# Nanobody swaps against proteasome lid subunit RPN8/RPN11

The target is the proteasome lid subunit RPN8/RPN11 from Actinomadura.

Target sequence: MLTIERAIVDKIIAHARADHPDEACGIVAGPEGSDRPARFIPMTNAERSPTYHSFDNDEWFRVANEMFDNDEEMIVHYHSHTSTEAYPSRTDLDYLRSSLADPRVHRVIVSTQAPDEVEFRSYLLVDGEPVEEEVQIVESYG

Starting nanobody, numbered sequentially along the chain: EVQLVESGGGVVQPGGSLRLSCVASRIPVGAFTMAWYRQTPGNQRDWLATIYPSGITNYADSVKGRFTVSRDNAKNTVYLQMNSLRPEDTALYYCRDNYFDYWGQGTLVTVSS

Predicted starting complex, target first:
């Protein structure tokens, strides 16, 4: 289950809408050992691929080092689909089923194919397979 | 620019052990997914083991129980502990960071009787 503040969900959706018809991607970081997405970090999708590896290299270097220095980790990776549903594409599935995808990371896909009906779904690796998980939107982490 | 330098390869008898090291520059090894691969002549590189930023590890079936991946963030180093080595483990061993698809030069492991 992904528990996430509405303010962060709104930022992810806003980024996806703003970049439409180009695909958006980014990260929500949180404290190391936490399951609390706390810091929204929109990223440049350098290759128009909905995978973790499509971030601009210099931007990702900077963000990854900043997170490490601040005792943060990636809690959520998100990207958008502009012409398909919020379901992993073949490329997404190939990456998620590889040895390279961190099973700790919540994988959010947002679909902007229907601008008035934006889908927001989350997936987590269970025994090496991406499985849709429940999303619990909260006003604050209490 | 990321640089990865593997070391610790050598000649060892069957049943022996080696520890490989991969020293990284420009990135903390704890911030990126790091993996070990090996290659024999004329074949593709085979994935062996991964350590994620979260600390979770994963292994190919062929090496589970014999190989252990670990890291030391203070030394910015990833390790591959290889136990119960077999002649079929003879290969060039590579460290890889999964983001930039950068490979080191490799370190040669020869297992021979």
């Amino acid at each position: 289950m992904l528990t996430i503040e509405r303010a962060i969900v709104d930022k992810i959706i806003a980024h996806a809408r703003a970049d439409h018809p180009d695909e958006a991607c980014g990260i929500v970081a949180g404290p190391e050992g936490s399951d609390r997405p706390a810091r929204f970090i929109p990223m440049t999708n350098a290759e128009r691929s909905p995978t973790y590896h499509s971030f601009d290299n210099d931007e990702w270097f900077r963000v990854a080092n900043e997170m490490f220095d601040n005792d943060e980790e990636m809690i959520v990776h998100y990207h958008s689909h502009t012409s398909t549903e919020a379901y992993p594409s073949r490329t997404d599935l190939d990456y998620l089923r590889s040895s390279l995808a961190d099973p700790r990371v919540h994988r959010v896909i947002v679909s902007t194919q229907a601008p008035d009906e934006v889908e927001f779904r989350s997936y987590l690796l269970v025994d090496g397979e991406p499985v849709e998980e429940e999303v619990q939107i909260v006003e604050s982490y209490g | 620019e990321v640089q990865l330098v593997e070391s610790g390869g050598g000649v060892v008898q069957p049943g022996g052990s080696l520890r490989l090291s991969c020293v990284a520059s420009r990135i903390p090894v704890g911030a990126f997914t790091m993996a070990w691969y090996r290659q024999t002549p004329g074949n593709q590189r085979d994935w062996l083991a991964t350590i994620y930023p979260s600390g979770i590890t994963n292994y190919a079936d062929s090496v589970k129980g014999r190989f252990t991946v670990s890291r030391d963030n203070a030394k910015n180093t990833v390790y591959l502990q290889m136990n119960s080595l077999r002649p079929e483990d003879t290969a060039l061993y590579y460290c890889r960071d999964n983001y930039f698809d950068y490979w080191g030069q490799g370190t040669l492991v020869t297992v021979s009787s």

All structures and binding outcomes here are computed predictions, not laboratory measurements.

## A31V + Y99E

Computed binding goes down with A31V + Y99E, so the starting design remains the reference, the best design so far. In the binder's CDR1, Val31 keeps alanine's contact with target Phe68 and also reaches Ala64. In CDR3, Tyr99 lies against target Asn57 and Trp60 and hydrogen-bonds to Asn57 and the Phe55 backbone, whereas glutamate only touches and bonds to Trp60. Either swap could be responsible.

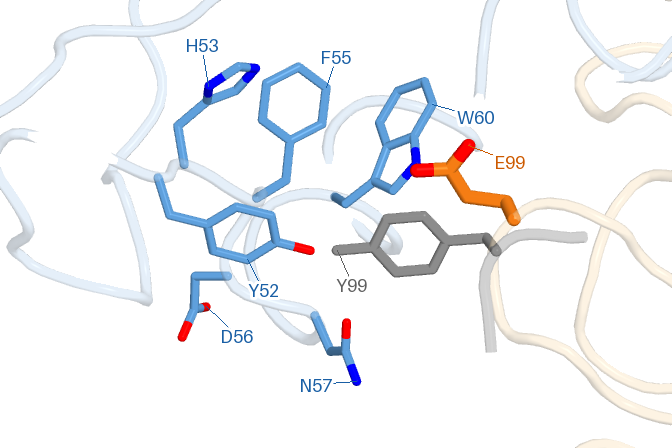
Y99E near target Phe55, Asn57 and Trp60, with the old side chain gray, the new one orange and target residues blue. Here and below, any dashes link polar atoms that lie close in one sampled model; the text goes by what most predictions agree on, which may be fewer bonds.

## G30L

The G30L mutant is predicted to bind worse and is set aside. Gly30, in CDR1, only grazes target Phe68. Leucine rests against that ring, but binder Ser54 loses its hydrogen bonding to target Asp102. A new hydrophobic contact may not pay for disturbances elsewhere.

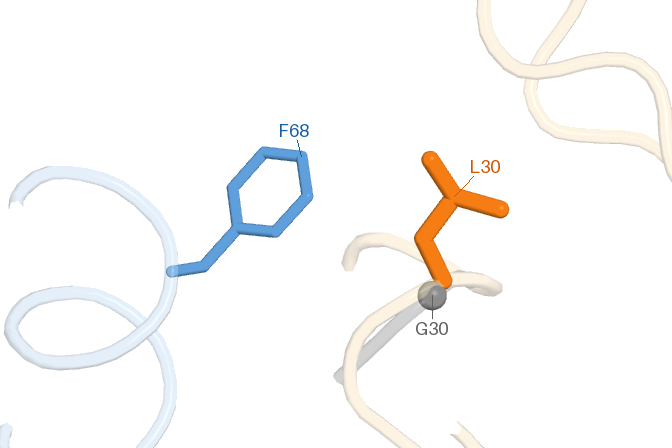
G30L beside target Phe68.

## N98I

Predicted binding is improved by N98I, which becomes the reference. Both asparagine and isoleucine at this CDR3 position contact target Leu100. Isoleucine probably suits that nonpolar neighbor better, having no amide to strip of water. The gain comes even though the backbone of binder Ser54 no longer bonds to target Asp102.

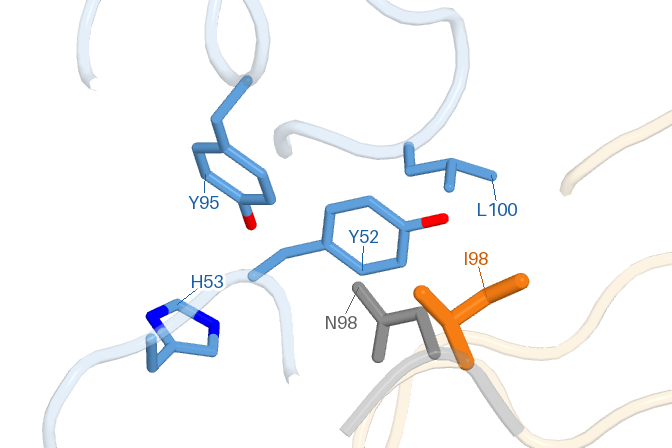
N98I with target Tyr52, His53, Tyr95 and Leu100.

## A31I

A31I underperforms in silico and is dropped. Alanine contacts just Phe68 on the target helix, while isoleucine also reaches Trp60, Ala64 and Met67. Some other contacts form, but binder Phe32 leaves target Phe61, binder Trp47 stops packing against target Ser99, and binder Tyr52 loses its bond to the target's Ala101 backbone. The branched side chain may be nudging its neighbors out of place.

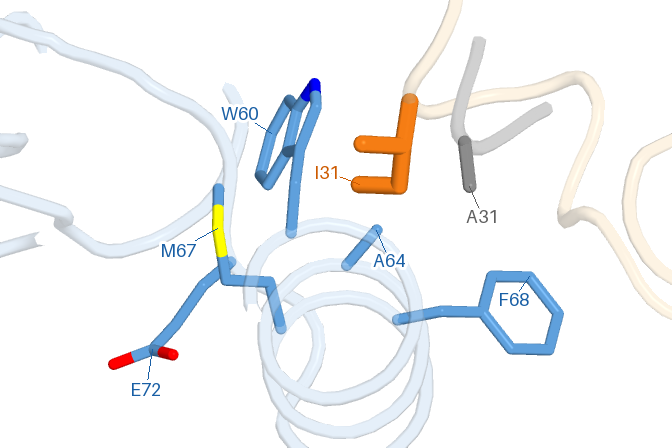
A31I among target Trp60, Ala64, Met67 and Phe68.

## Y52F

With Y52F, predicted binding is essentially unchanged, and the reference keeps tyrosine. Removing this CDR2 hydroxyl eliminates hydrogen bonds to the backbone of target Ser99 and Ala101, while the ring still lies along the target loop from Leu100 to Pro103. The ring therefore seems to do most of the work.

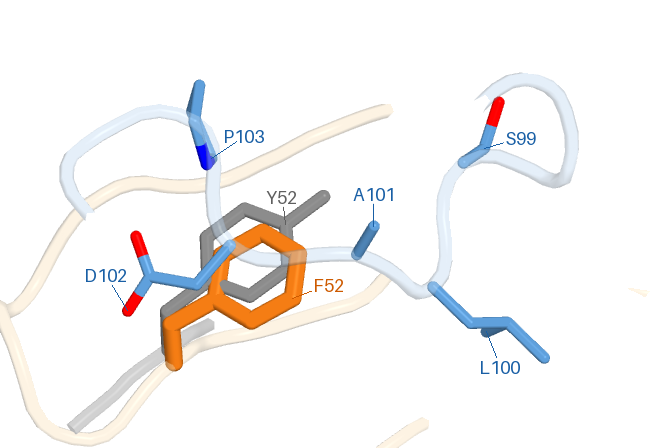
Y52F against the target loop from Ser99 to Pro103.

## P28Q

Computed binding goes up with P28Q, and the swap joins N98I in the reference. Proline in CDR1 sits against target Asn65 and Phe68. Glutamine keeps the Phe68 contact and hydrogen-bonds to Asn65 and Asp69, so its amide plausibly suits this polar edge of the helix. Nearby, binder Phe32 gains contact with target Asn65, while binder Ile27 eases away from target Phe61.

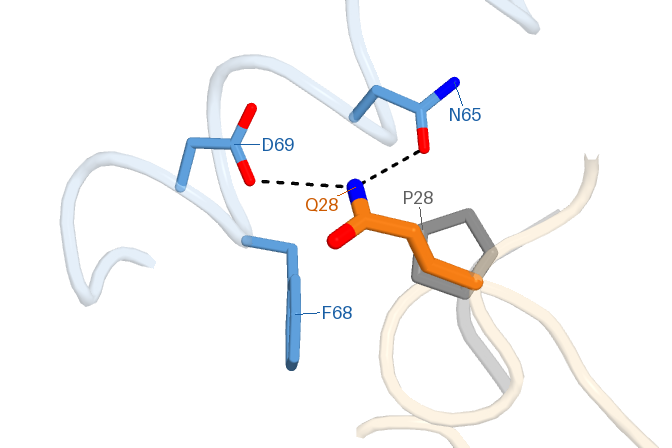
P28Q with target Asn65, Phe68 and Asp69.

## F100K

F100K reduces predicted binding and is not kept. The CDR3 phenylalanine covers target Asn57, Trp60 and Phe61, but lysine retains only Phe61. A flexible, charged chain is probably a poor substitute for a flat hydrophobic ring on this aromatic patch.

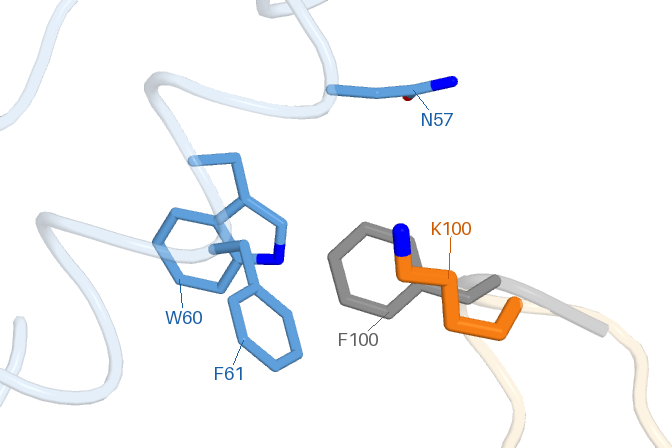
F100K beside target Asn57, Trp60 and Phe61.

## S54R

The S54R mutant is predicted to bind worse, so serine stays. Ser54, in CDR2, hydrogen-bonds to target Asp102 and touches Arg104. Arginine reaches elsewhere on the target, forming a salt bridge with Glu32 and contacting Phe68, including a bond to its backbone. Exposed salt bridges compete with water, and this one apparently cannot replace serine's short link to the loop.

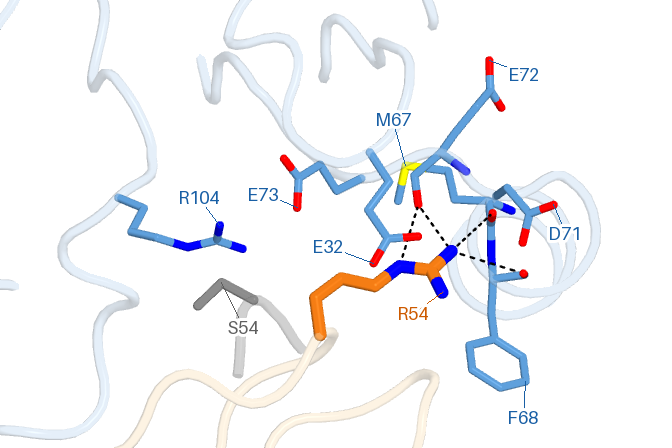
S54R with target Glu32, Phe68 and Arg104.

## I98N

Restoring asparagine with I98N sends computed binding down, and isoleucine is retained. Asn98 loses the contact with target Leu100 and merely brushes target Thr51 and Tyr52. Binder Trp47 and Thr50 gain hydrogen bonds to target Ser99, while binder Ile56 leaves target Pro103. The reversal supports a preference for a hydrophobic residue at position 98.

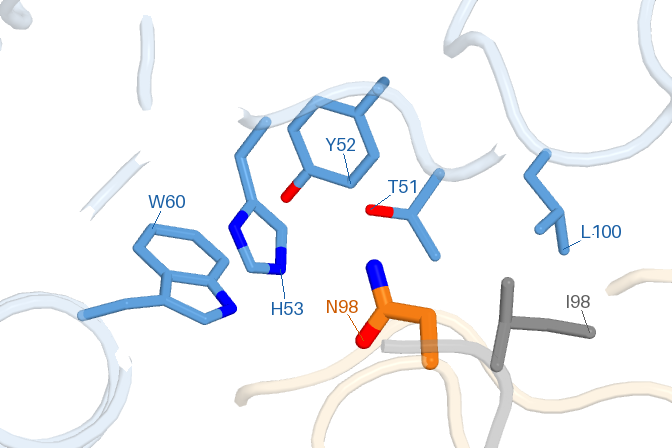
I98N near target Thr51, Tyr52 and Leu100.

## I27R

I27R underperforms the reference in silico and is discarded. Ile27, in CDR1, now hardly reaches target Phe61. Arginine does lie against it, but binder Phe32 loses contact with target Trp60. That loss, or an unpaired charge beside an aromatic surface, could account for the decline.

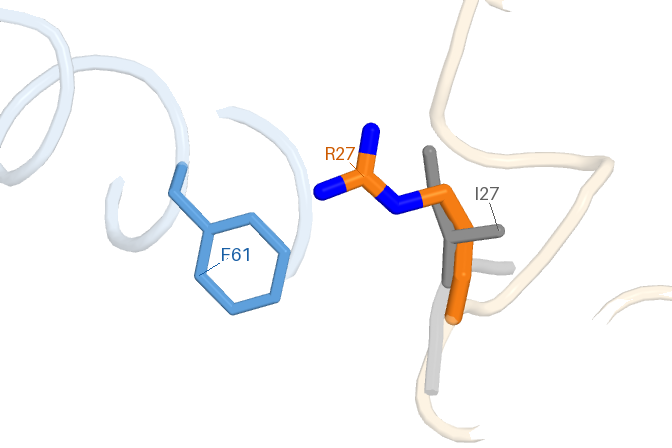
I27R beside target Phe61.

## A31G + Y99R

Predicted binding is sharply reduced by A31G + Y99R, and neither swap is carried forward. Without alanine's methyl group, binder position 31 only skims target Trp60, Ala64 and Phe68. Arg99 keeps tyrosine's contact with Trp60, but gives up target Tyr52, Asn57 and the Phe55 backbone bond, instead touching His53 and Phe55 and bonding to the His53 backbone. Binder Gln28 also loses its bond to target Asn65. The damage cannot be assigned to one swap.

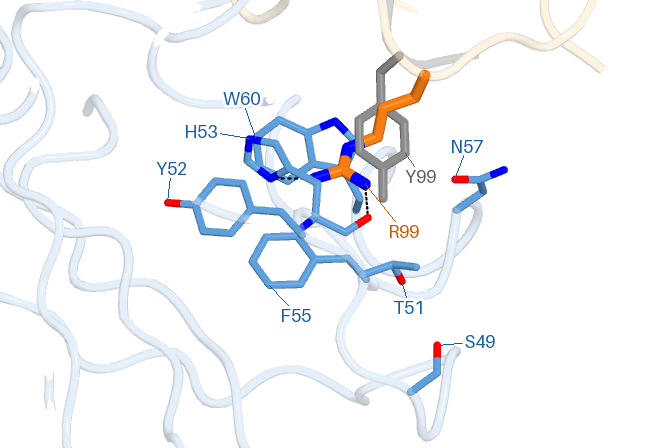
Y99R among target Tyr52, His53, Phe55, Asn57 and Trp60.

## F100Y

Computed binding falls with F100Y, leaving phenylalanine in place. Tyrosine adds a hydrogen bond to the backbone of target Asn57 and still touches Asn57 and Phe61, but loses Trp60. Lysine loses Trp60 too, which suggests that this contact matters more than an added polar bond.

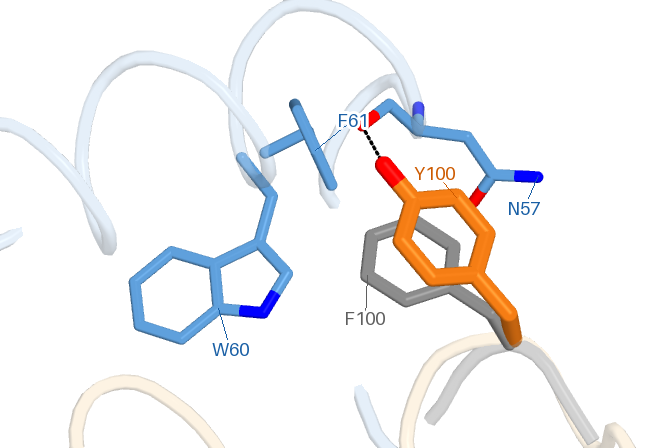
F100Y with target Asn57, Trp60 and Phe61.

## G30D

The G30D mutant is predicted to bind far worse and is dropped. Aspartate presses against target Phe68, which glycine scarcely reaches, and the binder shifts on the target. Binder Val2 and Ile27 meet target Phe61, and binder Tyr37 meets target Leu100, but Gln28 loses its hold on target Asn65, Phe68 and Asp69. Since neutral leucine also lowers predicted binding here, charge is unlikely to be the whole explanation.

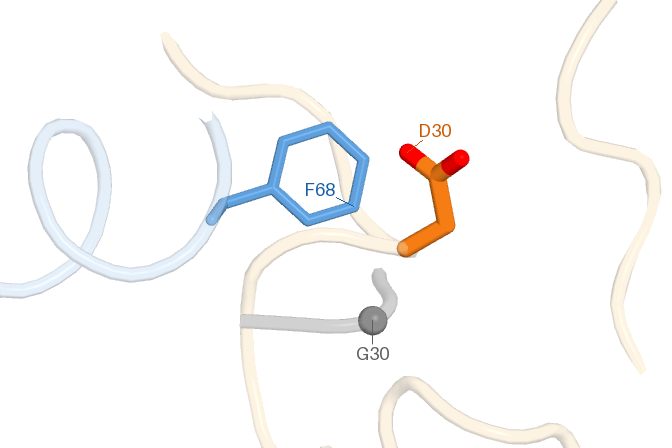
G30D beside target Phe68.

## Y52F + Y99D

Together, Y52F + Y99D outperform the reference in silico, and both are carried forward. Binder Phe52 again keeps the ring contacts with the target loop without the hydroxyl's bonds, while binder Asn58 now bonds to the backbone of target Ser99. Asp99 gives up tyrosine's contacts with target Tyr52, Phe55 and Asn57. It stays against Trp60, hydrogen-bonds to it, and uses its own backbone to bond to target Thr51.

Y52F alone is neutral in an earlier reference, which points toward Y99D, although that swap is never tested alone. Glutamate also bonds to Trp60, in a mutant that underperforms in silico, so that bond is no guarantee. Aspartate's shorter reach may help, but the accompanying A31V clouds the comparison.

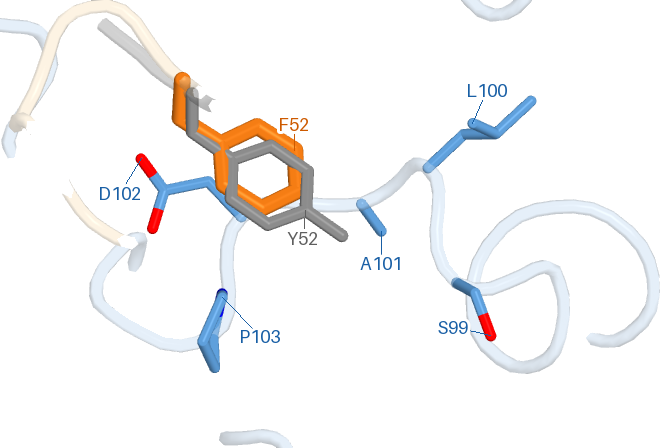
Y52F along target Ser99, Leu100, Ala101, Asp102 and Pro103.

## G30T

Computed binding goes down steeply with G30T, so glycine stays. Threonine makes fuller contact with target Phe68, but binder Asn73 loses that ring and Gln28 loses its bonds to target Asn65 and Asp69. New contacts from binder Ile27, Thr50 and Asp99 do not compensate. With hydrophobic, acidic and small polar replacements all disfavored, the loop may need glycine's small size or backbone freedom.

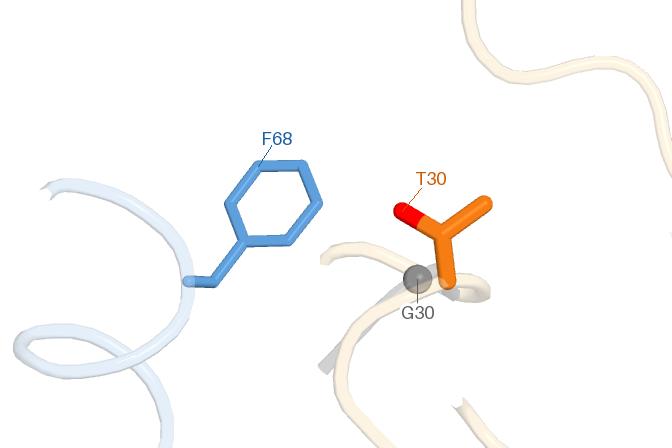
G30T beside target Phe68.

## The final design

The best design carries P28Q + Y52F + N98I + Y99D. It is predicted to bind far better than the start, with a confidently modelled interface.

Final sequence: EVQLVESGGGVVQPGGSLRLSCVASRIQVGAFTMAWYRQTPGNQRDWLATIFPSGITNYADSVKGRFTVSRDNAKNTVYLQMNSLRPEDTALYYCRDIDFDYWGQGTLVTVSS

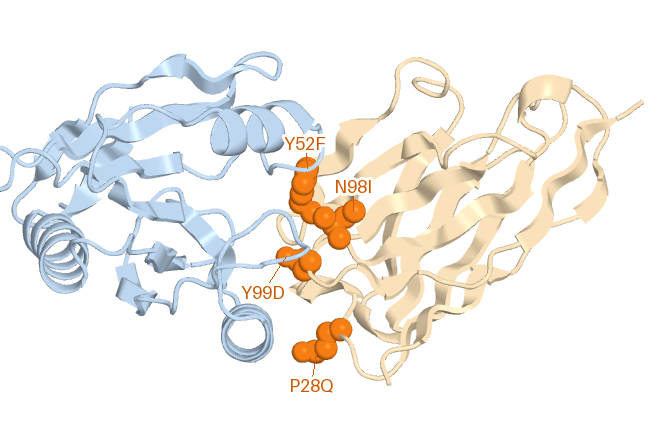
The final complex, with the target pale blue, the binder pale orange and the side chains that differ from the start as orange spheres.

## What this target wants from a binder

Along the target helix from Asn57 to Asp69, the predictions favor aromatic packing with hydrogen bonds at its edges. Binder Phe100 and Phe32 cover target Trp60 and Phe61, though Phe32 itself is never varied. Glutamine is favored at binder position 28, facing target Asn65 and Asp69. Aspartate at 99, beside target Trp60 and Thr51, is favored in combination with binder Phe52.

Along the target loop from Ser99 to Arg104, they favor hydrophobic isoleucine at binder position 98 against Leu100, a ring at 52 whose hydroxyl is optional, and small, polar serine at 54 for Asp102.

They disfavor replacing binder Gly30, enlarging Ala31 to isoleucine, putting arginine at 27 or 54, and exchanging Phe100 for lysine or tyrosine. Extra contacts around target Phe68 repeatedly come with lower predicted binding, so the safer course is to keep positions 30 and 31 small and preserve their neighbors' interactions.